Interviewer: The target is the anti-sigma F factor antagonist from Thermoanaerobacteraceae: MGAKFSKKDSTLVVKIEGELDHHEAERVKRAIDEEYEKKSCKNMIFELKNLTFMDSSGIGVIIGRYKKVKNNGGKVAIVNANQHLKKVIEVSGLLRIIKCYNSLEEAIKDM

The starting antibody Fv, numbered sequentially along its heavy (H:) and light (L:) chains, is: VH: EVQLQQSGPELVKPGASVKISCKASGYDSDDHQMNWMKQSPEKSLEWIGEILIFLDKTTDNQKFKAKATLTVDKSSSTAYMQLKSLTSEDSAVYYCARDSLDYWGQGTSVTVSS VL: DIVLTQSPASLAVSLGQRATISCRASESVKSGNSDRLQWYQQKPGQPPKVLIYAASKLHSGVPARFSGSGSGTDFSLNIHPVEEDDIAMYFCQQYKERPVTFGGGTKLEIK

The predicted pose of the binder on its target:
């Protein structure tokens, strides 16, 4: 459905809801990039509590934002993914570069 | 503007190997997956596997694990598939395709002649 | 592996009429809130092109005379009205799980 944004200190919190597939991926990544730059954020947290599906296009959105944030000296985390999404994240290999947390509060402490 | 340009047709002998290339342009290929498909003469499509380019991580269809090896050269934005121990049953058109198979290369014909 | 069975193998339809192509999955392709089924058109000498994703959603740039329906294990592609440009092979494909699998294809001809 789309992305919603909030900011905690220098961290952009990106709440992705619904499904992140090849239809939505380009629009969502542009919205994230605009908000990240507009608010001059350093870090980024993907809040996935209400994300029900993600395919390889969605994995690409996360990877691209990881590269952008890392190049800016920031950190990226994922929080609140459901069991299905945790499996998708694990199989994709994203855990090699991004930590998953069970709450936003835990992720912010590491930012 | 997304383009996937594959290498040209291959005519090879049984037992040989062939390496097919797929050069990506018009997007940041490093953020994406590349898939490989086989289309046999009866028009059947089969997924061979995928490589997540940034992480250099492959996922193979078990059916093709002994036949195909997927690699990537990030500096040239080029994905490769090597087919080994070729037989006449490997004669097919092979495609690369991005992510959820939304963009496809033009195909590479491989003919294994006896 | 999820096996996709298409019917018919070939279909001849008069210009302006309706073509209906069936795809049956050996098990449900539902993941999250959507069925993970795509439809492709392939013309001779060309790679496949996406028509429909998520069983019923029209891919960008595809004419509205193409539509998809169904859920779970039973799906249909409809073409109405059929035009000469629609002479092609049509495939269904599931992306719920790996390995990604395809239907055997349906050839559409004009009679």

Designer: All structures and outcomes here are computed predictions, untested by experiment.

Interviewer: Is the H:S100Y design predicted to bind the target more strongly?

Designer: No, it is predicted to bind far more weakly. In CDR-H3, H:Ser100 hydrogen-bonds to target Asp55 and makes a backbone hydrogen bond with target Ser56. Tyrosine keeps the first, but both it and H:Asp99 lose their backbone bonds with Ser56, suggesting that the ring displaces the loop.

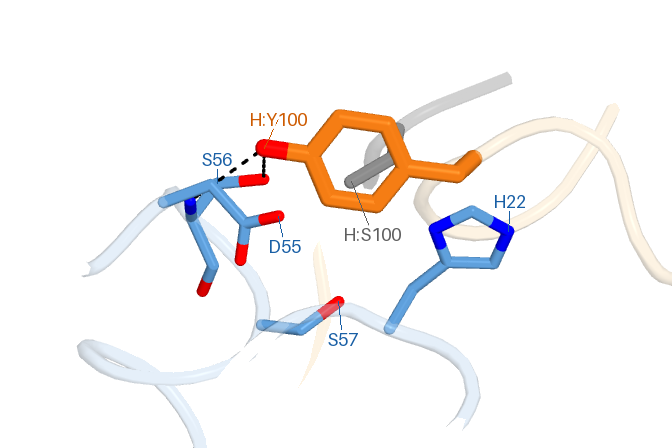
H:S100Y, with the old side chain gray, the new one orange, and target His22, Asp55, Ser56 and Ser57 blue. In every panel, a dashed line is a polar contact in that particular model; the text follows the consensus of the predictions, so the two can differ.

Interviewer: Suppose someone swaps in H:L55D and L:S31V. Is that an upgrade?

Designer: No, a large predicted downgrade. H:Leu55 in CDR-H2 rests against target Gly93 and Ile97, while L:Ser31 in CDR-L1 hydrogen-bonds to target His84. The edited antibody cannot be placed reliably. A charge on a nonpolar patch or the missing hydroxyl could be responsible.

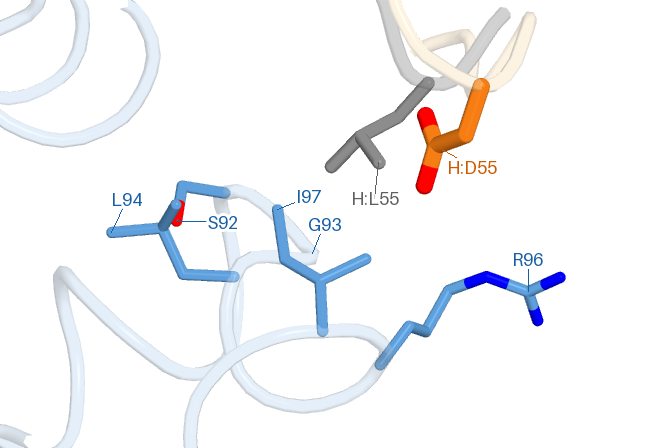
H:L55D beside target Gly93, Leu94, Arg96 and Ile97.

Interviewer: Characterise the binding outcome of L:S34N.

Designer: Improved predicted binding. This CDR-L1 serine hydrogen-bonds to target Glu19. The larger asparagine keeps that bond and also nestles against the glutamate, perhaps fitting more closely. This design becomes the parent for further edits.

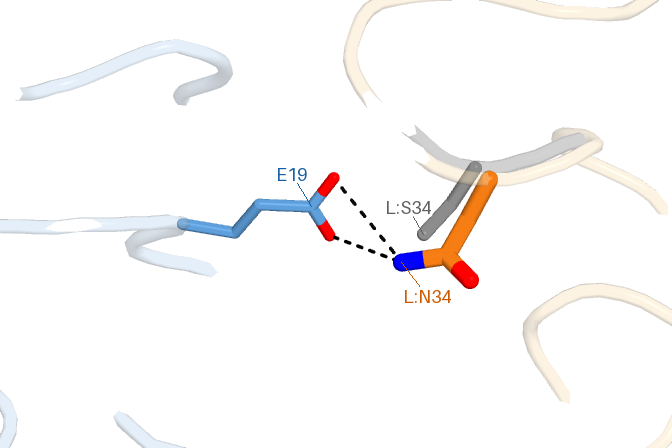
L:S34N beside target Glu19.

Interviewer: Is L:H59E harmful or helpful?

Designer: Helpful, apparently. L:His59 in CDR-L2 only grazes target His22, whereas glutamate hydrogen-bonds to both His22 and His23. A carboxylate plausibly suits these histidines as an acceptor. The edit joins the parent.

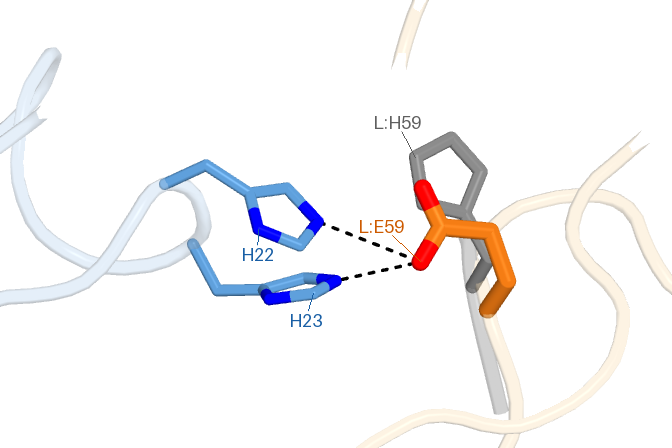
L:H59E beside target His22 and His23.

Interviewer: Is H:S100P predicted to strengthen binding?

Designer: No, modelled binding is far weaker. In this parent, H:Ser100 hydrogen-bonds to target His22. Proline touches that histidine but has no hydroxyl to offer, and L:Glu59 loses its bond to it too.

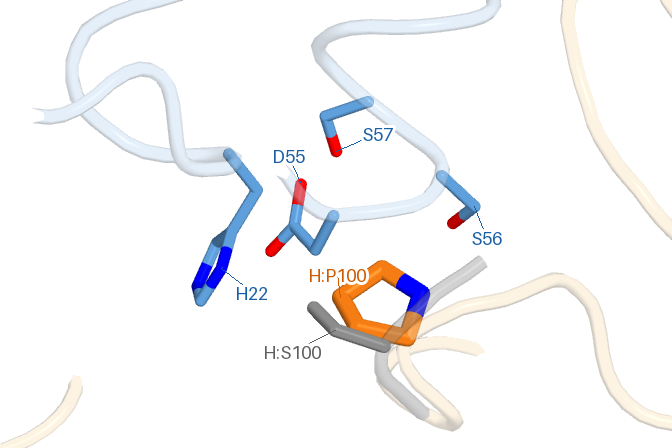
H:S100P beside target His22, Asp55, Ser56 and Ser57.

Interviewer: Suppose H:I53P and H:S100P go in together. Is that an upgrade?

Designer: No, a predicted downgrade. Position H:53 in CDR-H2 makes no lasting target contact with either side chain. H:Pro100 again gives up the hydrogen bond to target His22, and the salt bridge from H:Asp30 to target Lys67 disappears.

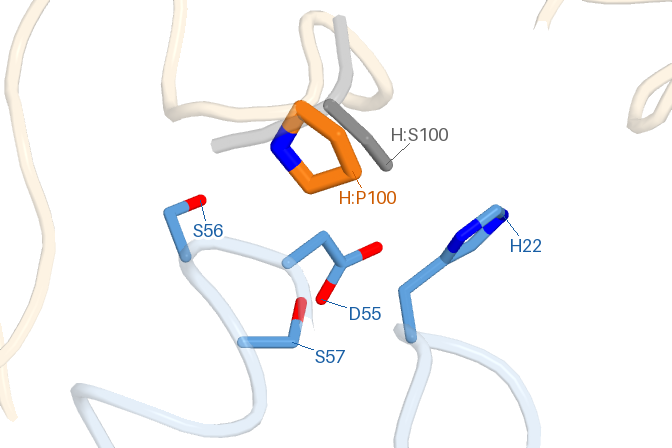
The H:S100P edit of this pair, beside target His22, Asp55, Ser56 and Ser57.

Interviewer: Characterise the outcome of H:D102V.

Designer: Impaired binding, as modelled. Both side chains lie against target His22 from CDR-H3. With valine, however, H:Ser100 switches its hydrogen bond from target His22 to Asp55, and H:Leu52 leaves target Ile59 and Ile63. The aspartate may help position the loop.

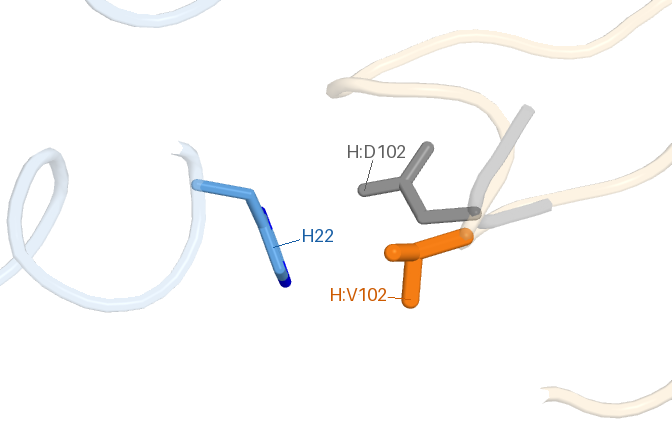
H:D102V beside target His22.

Interviewer: Is H:Q33P harmful or helpful?

Designer: Harmful, by the prediction. Glutamine and proline both meet target Ser56 from CDR-H1. H:Glu50 gains a hydrogen bond to that serine, but H:Ser100 again trades target His22 for Asp55, and H:Lys57 leaves target Ser92. Proline's rigid backbone may shift the neighbouring loops.

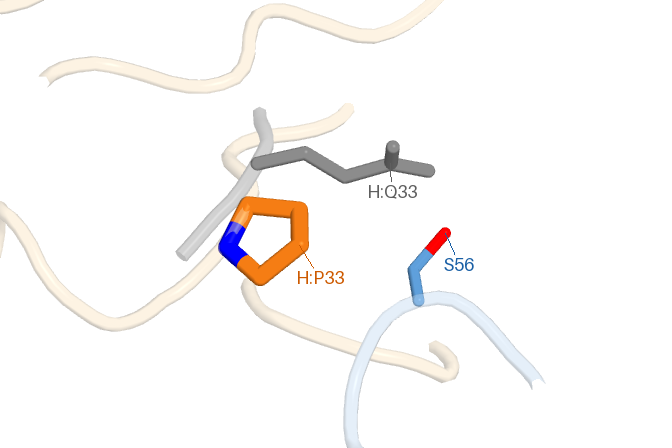
H:Q33P beside target Ser56.

Interviewer: Is the L:R36V design predicted to bind more strongly?

Designer: No, it appears comparable, so the parent stands. This CDR-L1 position keeps its contact with target Phe53 but loses its salt bridge to target Glu19. L:Lys57 forms a bridge to that glutamate instead, which may compensate.

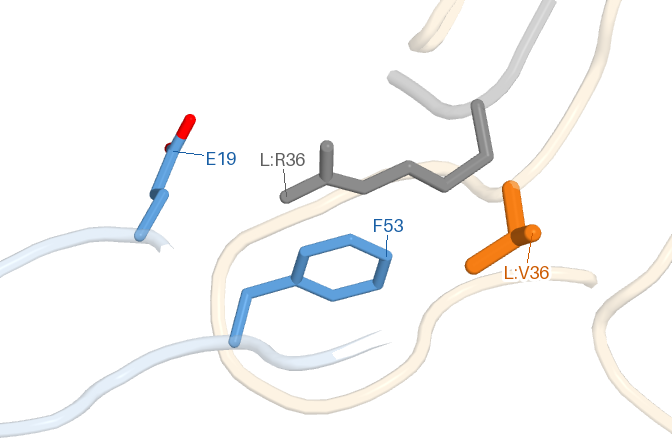
L:R36V beside target Glu19 and Phe53.

Interviewer: Would swapping in H:D31L be an upgrade?

Designer: No, a large predicted downgrade. H:Asp31 in CDR-H1 forms a salt bridge with target Lys67. Leucine settles against target Ile63 and Gly64 instead, while H:Lys57 loses contact with target Ser92 and Gly93. The new nonpolar contact seems a poor substitute for the charge pair.

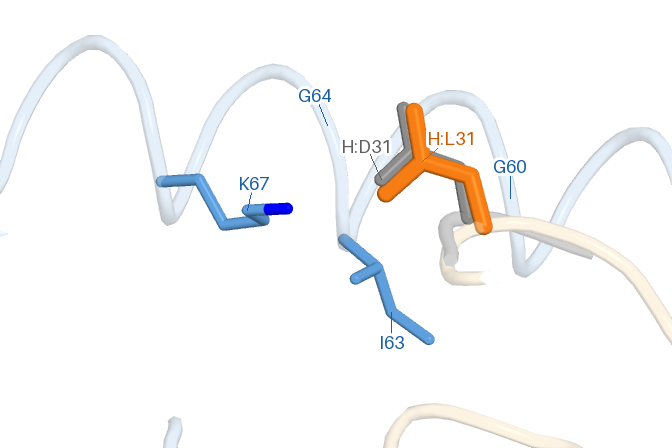
H:D31L beside target Gly60, Ile63, Gly64 and Lys67.

Interviewer: Characterise the outcome of H:I53P with H:T58I.

Designer: Improved predicted binding. Neither CDR-H2 position touches the target consistently, before or after. Nearby, H:Leu55 gains contact with target Ile63 and Leu94, and H:Asp31 with target Ile63, though H:Leu52 and H:Lys57 lose some packing. The loop may sit better on the hydrophobic patch, but neither edit can take the credit alone. Both join the parent.

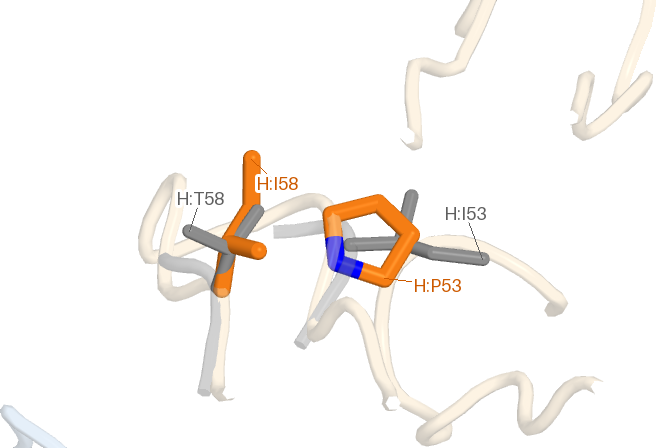
H:I53P and H:T58I, with no target residue near enough to draw.

Interviewer: Is H:D30E harmful or helpful?

Designer: Neither, apparently. Both acids reach from CDR-H1 to form a salt bridge with target Lys67, so the extra length seems unimportant. The parent keeps aspartate.

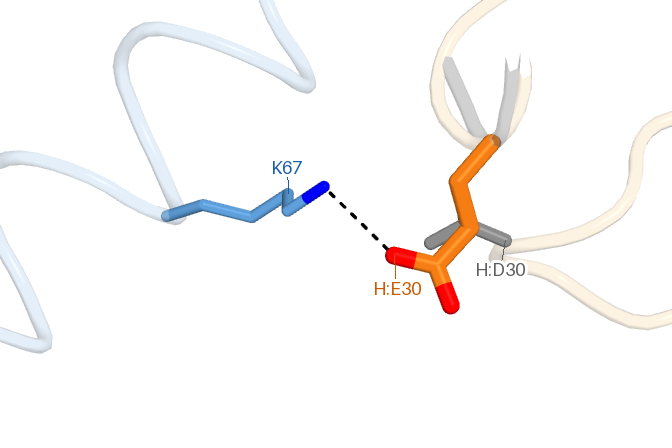
H:D30E beside target Lys67.

Interviewer: Is L:Y53S predicted to strengthen binding?

Designer: No, it appears comparable. This framework tyrosine leans on target His23. Serine hydrogen-bonds to it instead, and L:Lys57 comes into contact with it, perhaps making an even trade. Tyrosine stays.

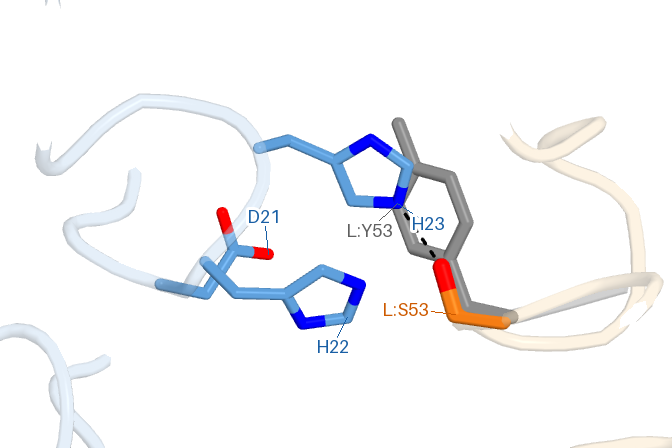
L:Y53S beside target Asp21, His22 and His23.

Interviewer: Suppose someone combines H:D30E and L:N34S. Is that an upgrade?

Designer: No, the prediction is more of a wash. The salt bridge to target Lys67 and the hydrogen bond to target Glu19 both survive. Asparagine's extra packing goes, while H:Asp28 gains a bridge to target Lys29 and H:His32 meets target Gly60. Asparagine's earlier advantage may therefore depend on context. The parent is unchanged.

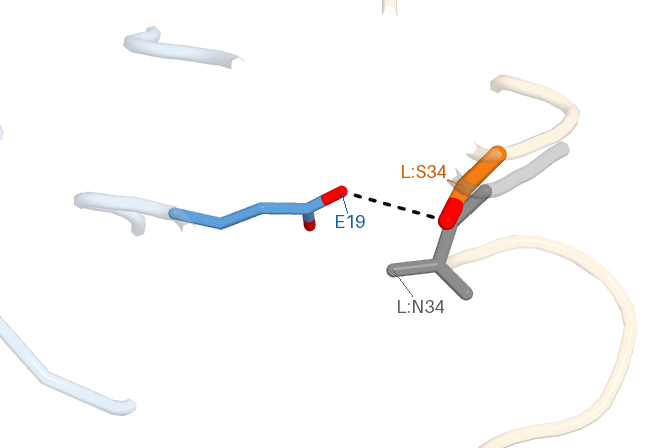
L:N34S beside target Glu19.

Interviewer: Characterise the outcome of H:S100P on the current parent.

Designer: Greatly impaired predicted binding. H:Ser100 now only brushes target His22, Asp55 and Ser56. Proline presses against His22, and L:Tyr95 loses contact with target Phe53. With no serine hydrogen bond to lose here, backbone shape looks a likelier explanation for proline's repeated cost.

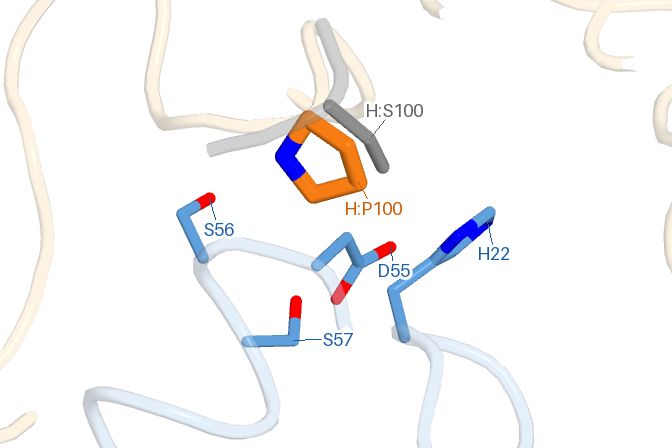
H:S100P beside target His22, Asp55, Ser56 and Ser57.

Interviewer: Is H:F54L harmful or helpful?

Designer: Very harmful, by the prediction. H:Phe54 in CDR-H2 spans target Ile63, Tyr66, Lys67 and Ile97. Leucine reaches only Ile63, and H:Asp31 loses its salt bridge to target Lys67. Being hydrophobic seems insufficient here without the ring's broad, flat surface.

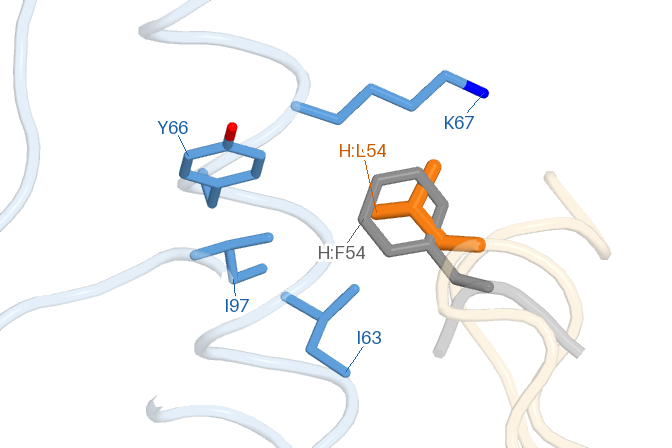
H:F54L beside target Ile63, Tyr66, Lys67 and Ile97.

Interviewer: Is the L:R36N design predicted to bind more strongly?

Designer: No, it appears comparable, and arginine stays. Asparagine drops the salt bridge to target Glu19 and scarcely reaches target Phe53, while L:Asn34 loses its hydrogen bond to Glu19. New heavy-chain contacts with target Lys29 and Gly60 may offset this. As with valine, the arginine looks dispensable.

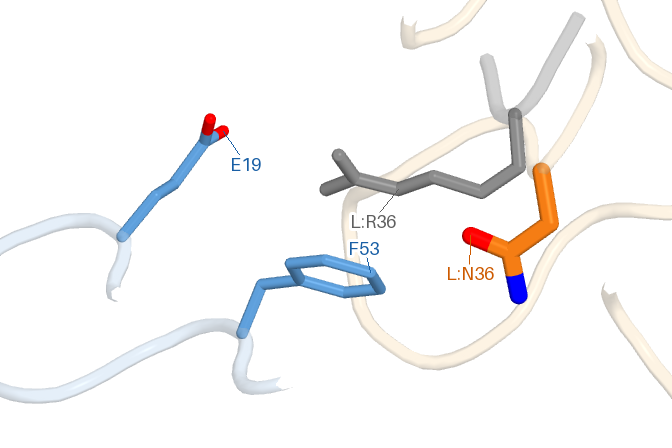
L:R36N beside target Glu19 and Phe53.

Interviewer: Which design comes out best overall?

Designer: The one carrying L:S34N, L:H59E, H:I53P and H:T58I. It is predicted to bind far better than the start, with a confidently modelled interface: VH: EVQLQQSGPELVKPGASVKISCKASGYDSDDHQMNWMKQSPEKSLEWIGEILPFLDKITDNQKFKAKATLTVDKSSSTAYMQLKSLTSEDSAVYYCARDSLDYWGQGTSVTVSS VL: DIVLTQSPASLAVSLGQRATISCRASESVKSGNNDRLQWYQQKPGQPPKVLIYAASKLESGVPARFSGSGSGTDFSLNIHPVEEDDIAMYFCQQYKERPVTFGGGTKLEIK

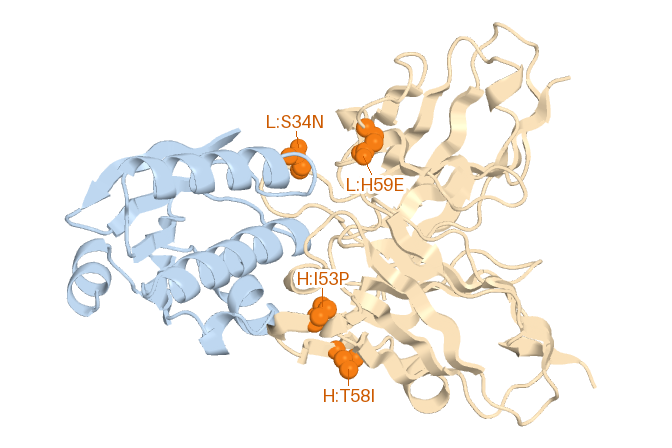
The final complex, with the target pale blue, the binder pale orange, and side chains that differ from the start as orange spheres.

Interviewer: What does this target want from a binder?

Designer: The predictions favor a hydrophobic CDR-H2 against the patch formed by target Ile63, Tyr66, Leu94 and Ile97. That means an aromatic ring at H:54 and probably leucine at H:55, with H:Pro53 and H:Ile58 as a supporting pair. Alongside, they favor acids facing target Lys67: aspartate at H:31, and either acid at H:30.

On the polar side, they favor glutamate at L:59 near target His22 and His23, and a hydrogen-bonding residue at L:34 for target Glu19, with asparagine preferred in at least one setting. Around target His22 and Ser56, they favor keeping the small H:Ser100 and the polar H:Asp102 and H:Gln33. Positions L:36 and L:53 tolerate the replacements tried.

They argue against tyrosine or proline at H:100, proline at H:33, shrinking H:Phe54 to leucine, and exchanging the acids at H:31 or H:102 for nonpolar side chains.